User: What is the target, and where does this 71-residue minibinder sit on it?

Target sequence: LKDDVNQPINIVSDNQSLDMEKSVVTFTDNVVITQGSIVIKANKVVITRPAEKSGKKETVEAFGTPVTFHQQLDNGKPVDGKANKVHYDLGNEFLTLTNNAELKQLDSKINGSVITYDVKKQQLKANGNGKSRVTTVLIPSQLQQAKGK

Starting binder: MPRYSEEEKRRIMREFRRILRRRAKELGLTPEQIARRIDWMEWQLDLMDRANQPFSPGSPNFQKTLRELLQ

A model of the two together, with the target as the first chain:
């Protein structure tokens, strides 16, 4: 949903730990992150605190075999993703799925080594490792938006 | 929605500071090391609040964070 990025984040896990020297907080075992309709499931989630006064935002990295991602689209259809690593950029509001990445809508599916997904616009942002251009037809909802709105 | 009011956060931080002052004497922490641990606990409290995780002084999350900052 378009408003997902404005919803409260909730993290459930069996365990958490803090490491000042590495500047991280780690959630382990059965980790579930929710934000509105967004659900991310992982074995481990690492939150990195930026250096003081760096101007940078916190980073969230999820690890699993696989990490799974789910979002409800505004058109009522689901988006499902999986990869062995997911990076969620809290400032830019997109996910980067890395290592055996897959992103699936009801009508289509894309696989790759790296997929970037915009959770606010609910659309594929980029696909590939920076060496190839892939124009995908994985976005039936965007075609519907262009026609219906 | 935040899990804790500002008053509750101040109460949580007061309890942490009380424990830190005692442990800092035992560990020989410098004022800079004390300030760093306060800064980290404030960030951790904010993170737990945003993550909707319990962080009252009796909670497992608070106690585990306390051990990790004061080890």
């Amino acid at each position: 949903l378009k408003d997902d990025v404005n919803q409260p984040i909730n993290i459930v896990s069996d365990n958490q730990s803090l490491d000042m020297e590495k500047s991280v907080v780690t959630f382990t075992d059965n980790v579930v992150i929710t934000q509105g309709s967004i659900v991310i499931k992982a074995n481990k989630v690492v939150i990195t605190r930026p250096a003081e006064k760096s101007g940078k935002k916190e980073t969230v990295e999820a690890f699993g075999t696989p990490v799974t991602f789910h979002q409800q689209l505004d058109n009522g259809k689901p988006v499902d993703g999986k990869a062995n690593k997911v990076h969620y950029d809290l400032g830019n509001e997109f996910l980067t799925l890395t290592n055996n990445a897959e992103l699936k809508q009801l009508d289509s599916k894309i696989n790759g080594s790296v997929i970037t997904y915009d959770v606010k616009k609910q659309q594929l942002k980029a696909n590939g490792n920076g060496k190839s251009r892939v124009t995908t037809v994985l976005i039936p909802s965007q075609l519907q938006q262009a026609k219906g709105k | 929605m935040p899990r804790y009011s500002e008053e509750e956060k101040r109460r949580i931080m007061r309890e942490f500071r009380r424990i830190l002052r005692r442990r800092a004497k035992e560990l020989g922490l410098t004022p800079e090391q004390i300030a760093r641990r306060i800064d980290w606990m404030e960030w951790q409290l904010d993170l737990m609040d945003r993550a909707n995780q319990p962080f009252s002084p009796g909670s497992p999350n608070f106690q585990k964070t306390l051990r990790e900052l004061l080890q």

Model: The target is LptA, a lipopolysaccharide export protein from Haemophilus influenzae. Its site has a hydrophobic strand surface, including Ile11, Leu18, Val25, Phe27 and Ile47, bordered by Gln16 and the loop residues Met20, Glu21, Arg49 and Glu58. The binder covers it with helix 2, the following loop and helix 3. All structures and effects on binding here are computed predictions, not measurements. Each variant is compared with the parent, the best design so far.

User: Up, down or flat: binding after Lys25Arg, Gln44Phe and Thr65Val in the binder?

Model: Down, by prediction. In the parent, Gln44 hydrogen-bonds to target Gln16 and rests against Leu18, Thr65 grazes both, and Lys25 has no stable contact. The variant cannot be placed reliably, so contacts cannot show which substitution is responsible.

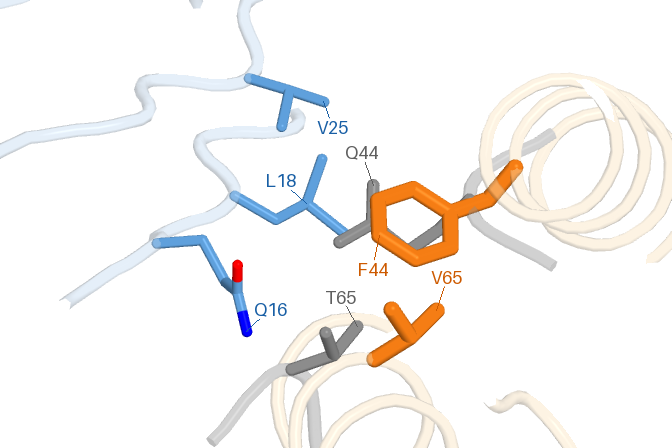
Gln44Phe and Thr65Val near target Gln16, Leu18 and Val25, with old side chains gray, new ones orange and target residues blue. Each close-up shows one of several predicted models, with close polar atoms joined by dashes; the text goes by what most predictions agree on, which may be fewer bonds.

User: Imagine changing only Trp43Tyr. How would affinity compare?

Model: Predicted affinity is probably lower. On helix 2, tyrosine keeps the hydrogen bond to target Glu58 and the contact with Arg49, but the smaller ring no longer reaches Val25 or Ile47. Covering less hydrophobic surface may be the cost.

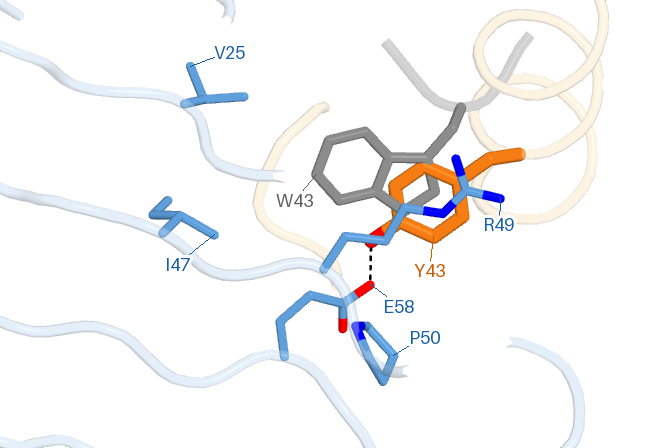
Trp43Tyr beside target Val25, Ile47, Arg49 and Glu58.

User: Can Lys25Arg, Lys64Gln and Thr65Ala be regarded as beneficial?

Model: No, together they are predicted to be detrimental. On helix 3, Lys64 lies against target Gln16 and Ser17, which glutamine only brushes. Binder Glu68 also loses its hydrogen bond to the target Leu18 backbone. Binder positions 25 and 65 make little or no contact either way, so a looser helix 3 may explain the result.

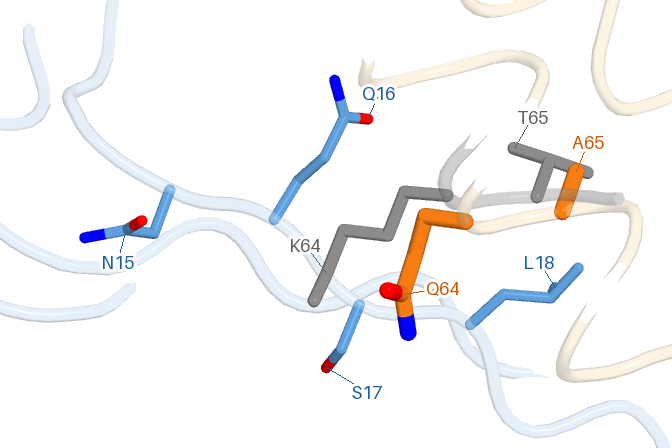
Lys64Gln and Thr65Ala near target Gln16, Ser17 and Leu18.

User: Quick question: does Met1Gly improve binding?

Model: No, modelled binding is worse, and the variant's placement is uncertain. Binder Met1 only skims target Pro8, too little contact to explain this.

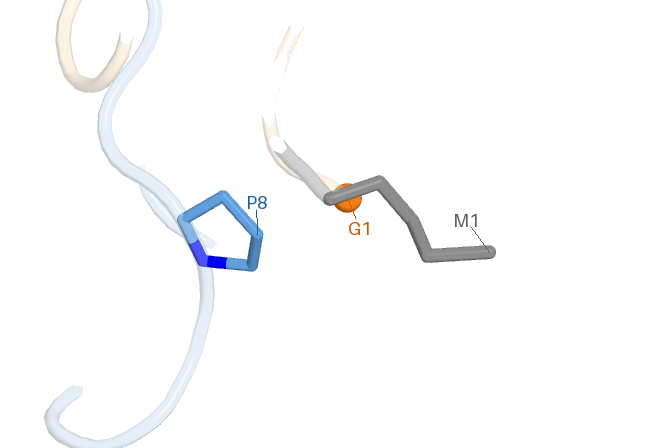
Met1Gly near target Pro8.

User: Would a variant with Met1Gly, Trp43Tyr and Met48Phe lose grip?

Model: No, its predicted grip tightens, and all three substitutions carry forward. On helix 2, Met48 touches target Phe27, while phenylalanine spans both Phe27 and Gln16. Binder Tyr43 again gives up target Val25 and Ile47, and binder Gly1 stays marginal. The broad ring at 48 is a plausible source of the gain, though this variant does not isolate it.

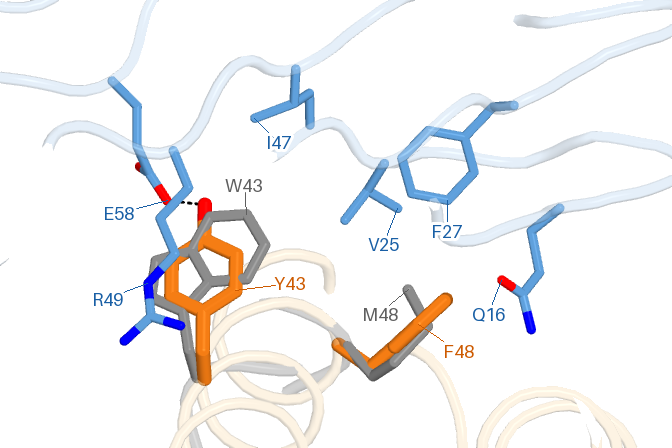
Trp43Tyr and Met48Phe with target Gln16, Phe27, Arg49 and Glu58.

User: Rank Trp40Phe, Tyr43Trp and Ala51Tyr together against the parent.

Model: They look equivalent in the predictions, so the parent stays. Binder Phe40 loses target Arg49, and binder Trp43 trades target Glu58 for Ser23 and Val25. Binder Tyr51 gains target Ile9, Ile47 and a hydrogen bond to Glu58, but gives up alanine's backbone bond to Ile11. Gains and losses may cancel.

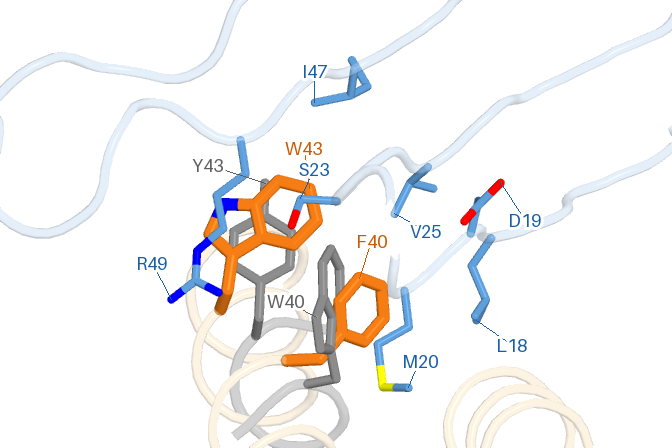
Trp40Phe and Tyr43Trp near target Leu18, Met20, Ser23, Val25 and Arg49.

User: Is binding up, down or flat after Asn61Ser?

Model: Up, as computed, making this the new parent. On helix 3, Asn61 hardly reaches target Gln16, whereas serine hydrogen-bonds to it through both backbone and side chain. Binder Lys64 also gains a bond to that residue's backbone. The shorter side chain may let the helix settle against the strand.

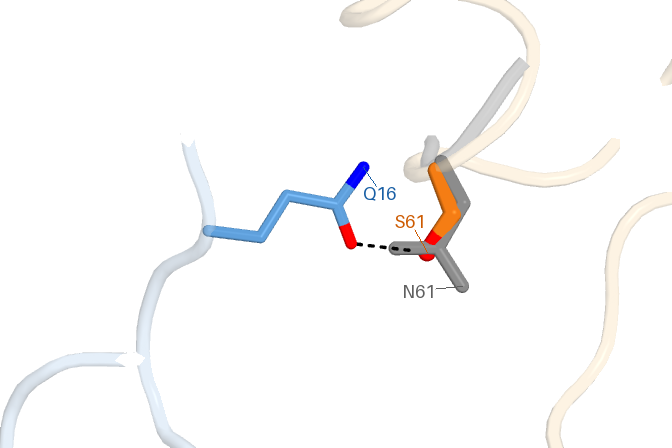
Asn61Ser beside target Gln16.

User: Suppose the parent takes Arg37Trp, Phe48Thr and Ser61Glu. How would affinity compare?

Model: Expected affinity is far lower. In the parent, Arg37 leans on target Met20, Phe48 covers target Gln16 and Phe27, and Ser61 bonds to target Gln16. No dependable pose emerges for the variant; disturbing all three contacts may simply be too much.

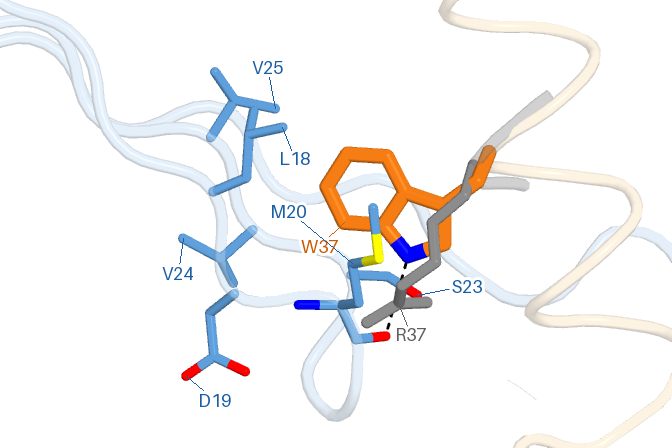
Arg37Trp near target Leu18, Met20 and Ser23, with the old binder laid onto the new pose.

User: Are Gln44Phe, Asn52Gly and Lys64Gln beneficial together?

Model: No, they are predicted to be highly detrimental. Binder Phe44 adds target Leu18, but binder Leu47 leaves target Val25 and Ile47. Glycine in the binder's loop drops the contact with target Asn10, and binder Gln64 lacks lysine's bond to the target Gln16 backbone. Any of these losses could contribute.

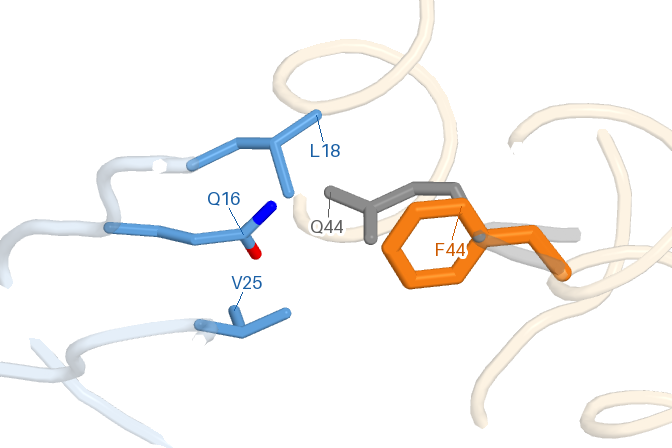
Gln44Phe among target Gln16, Leu18 and Val25.

User: Does Trp40Asp make it bind better?

Model: No, predicted binding is far worse. On helix 2, Trp40 spreads across target Leu18, Met20, Ser23 and Arg49, and with aspartate the binder finds no convincing position. A small, charged side chain presumably cannot replace that broad, largely nonpolar contact, even with an arginine nearby.

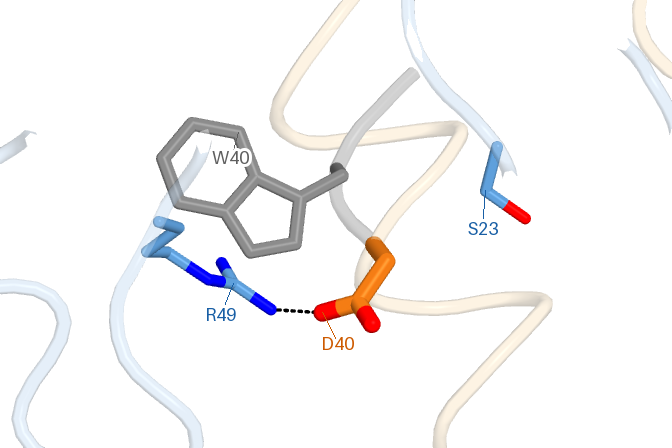
Trp40Asp near target Ser23 and Arg49, with the old binder overlaid on the new pose.

User: Would Gln44Phe alone cost the binder grip?

Model: Yes, its modelled grip loosens. The ring keeps glutamine's contact with target Val25 and adds Leu18, but binder Leu47 loses target Val25, and binder Arg36 loses its salt bridge to target Glu21. A rigid ring in the middle of helix 2 may displace other contacts.

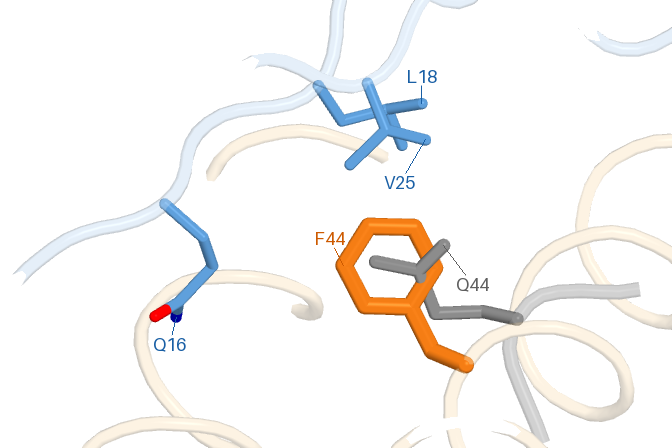
Gln44Phe facing target Gln16, Leu18 and Val25.

User: Which binds more strongly, Gln44Leu or the parent?

Model: The parent, by a large predicted margin. Leucine touches target Leu18 instead of Val25. Binder Leu47 loses both target Val25 and Ile47, and the binder's Arg36 salt bridge breaks again. Although leucine matches the hydrophobic surface, its branched shape may fit poorly.

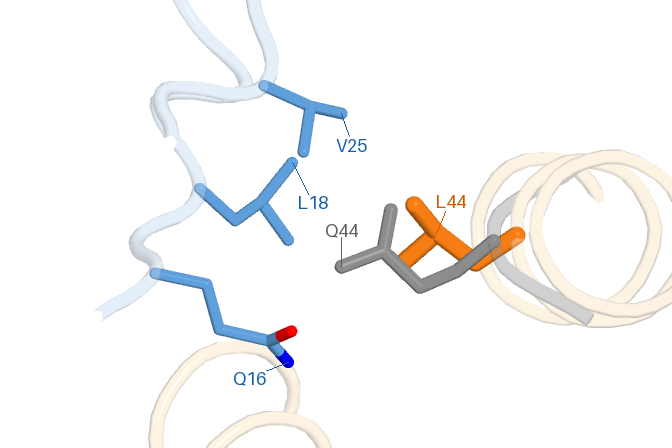
Gln44Leu near target Gln16, Leu18 and Val25.

User: Up, down or flat after the reversion Phe48Met?

Model: Predicted binding goes down. Methionine keeps target Phe27 but loses Gln16, and binder Ser61 and Lys64 each lose a hydrogen bond to that same glutamine. This isolates the value of binder Phe48, whose ring may hold target Gln16 in place for helix 3.

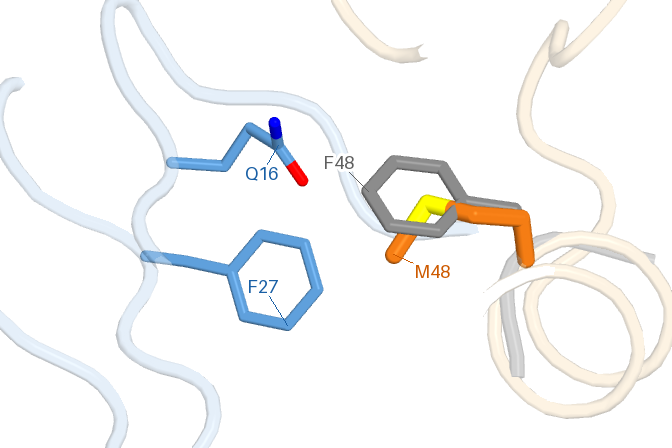
Phe48Met beside target Gln16 and Phe27.

User: Imagine reverting only Tyr43Trp. What happens to affinity?

Model: It is computed to be lower. Tryptophan regains target Val25, but binder Leu47 loses it, and binder Arg36 and Ala51 lose their bonds to the backbones of target Met20 and Ile11. Since tyrosine is probably worse in the starting design, the preferred ring seems to depend on its surroundings.

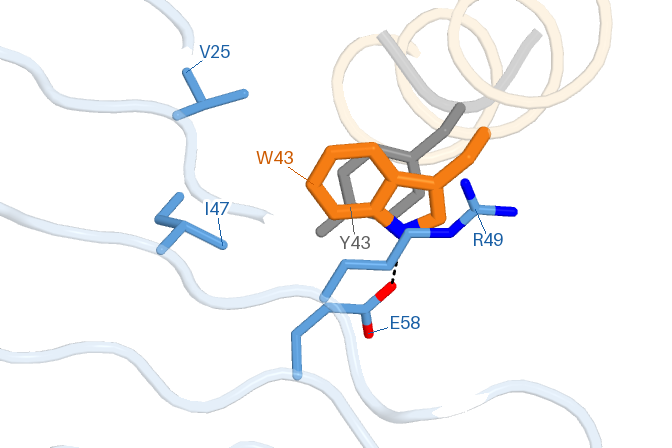
Tyr43Trp among target Val25, Ile47, Arg49 and Glu58.

User: Do Arg36Glu, Ser61Phe and Glu68Leu benefit engagement?

Model: No, they sharply reduce predicted binding. Binder Glu36 loses the bond to the target Met20 backbone and the salt bridge to Glu21, which it may now repel. Binder Phe61 still touches target Gln16, and binder Leu68 target Ser17 and Leu18, but their hydrogen bonds vanish. Packing apparently cannot replace these polar links, though the individual costs are unknown.

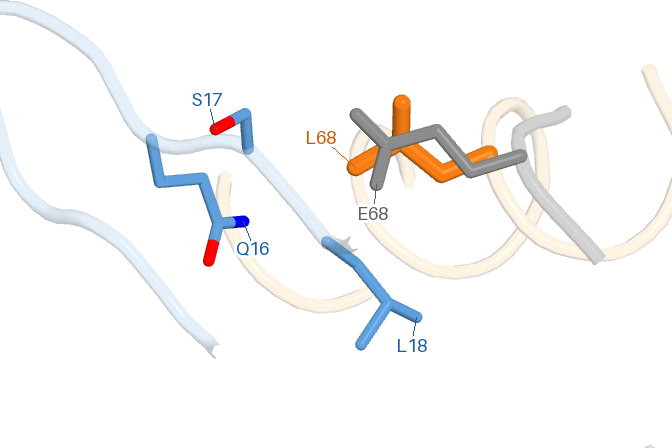
Glu68Leu alongside target Gln16, Ser17 and Leu18.

User: Quick question: does Gln53Ile bind better?

Model: Yes, predicted binding rises, and this becomes the parent. In the binder's loop, Gln53 touches target Ile11 and hydrogen-bonds to its backbone; isoleucine instead settles against target Phe27. Covering that aromatic ring may be worth more than a hydrogen bond that water could also supply.

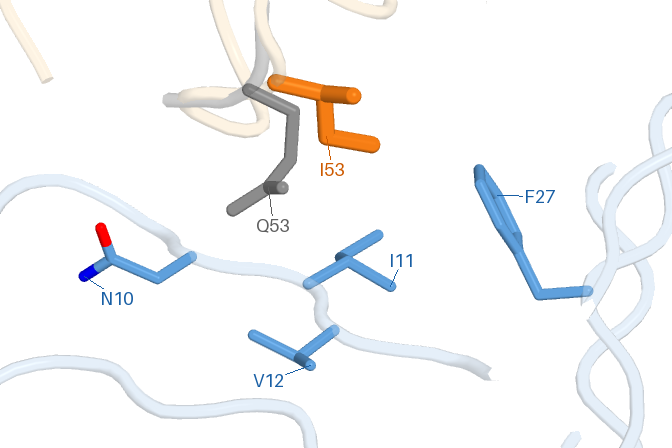
Gln53Ile near target Asn10, Ile11 and Phe27.

User: Would Gln44Met loosen the grip?

Model: No, the expected grip stays about the same, so the parent is kept. Its Gln44 only brushes the target, while methionine lies against target Leu18 and Val25 without costing contacts elsewhere. A flexible, unbranched chain may fit where phenylalanine and leucine do not, although their parent differs at position 53.

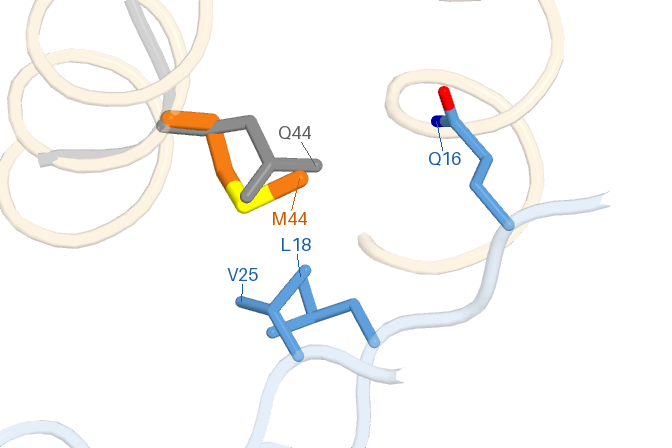
Gln44Met beside target Gln16, Leu18 and Val25.

User: Which design is best overall?

Model: The one carrying Met1Gly, Trp43Tyr, Met48Phe, Gln53Ile and Asn61Ser. It is predicted to bind far better than the start, with a confidently modelled interface.

Final binder: GPRYSEEEKRRIMREFRRILRRRAKELGLTPEQIARRIDWMEYQLDLFDRANIPFSPGSPSFQKTLRELLQ

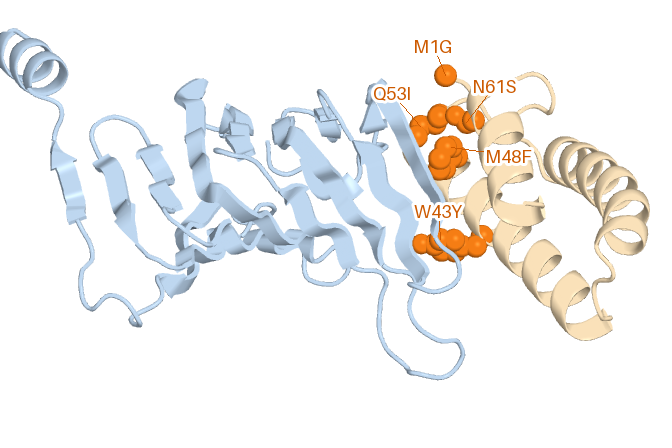
The final complex, with the target pale blue, the binder pale orange and side chains that differ from the start as orange spheres.

User: What does this target want from a binder?

Model: The predictions favor a hydrophobic center on the binder: a large aromatic at 40 over target Leu18 and Met20, leucine at 47 on target Val25 and Ile47, and phenylalanine at 48 with isoleucine at 53 around target Phe27. In that setting, they prefer tyrosine at 43, bonded to target Glu58.

Around the center, they favor a small polar serine at 61 for target Gln16. The best design also keeps salt bridges from binder Arg36, Asp39 and Arg50 to target Glu21, Arg49 and Glu58, and bonds from binder Ala51 and Glu68 to the target backbone, though none is tested alone.

They disfavor aspartate at binder position 40, phenylalanine or leucine at 44, where glutamine or methionine fits, and removing several polar links at once. Added hydrophobic contact appears to help most when binder Leu47 and Arg36 keep their partners.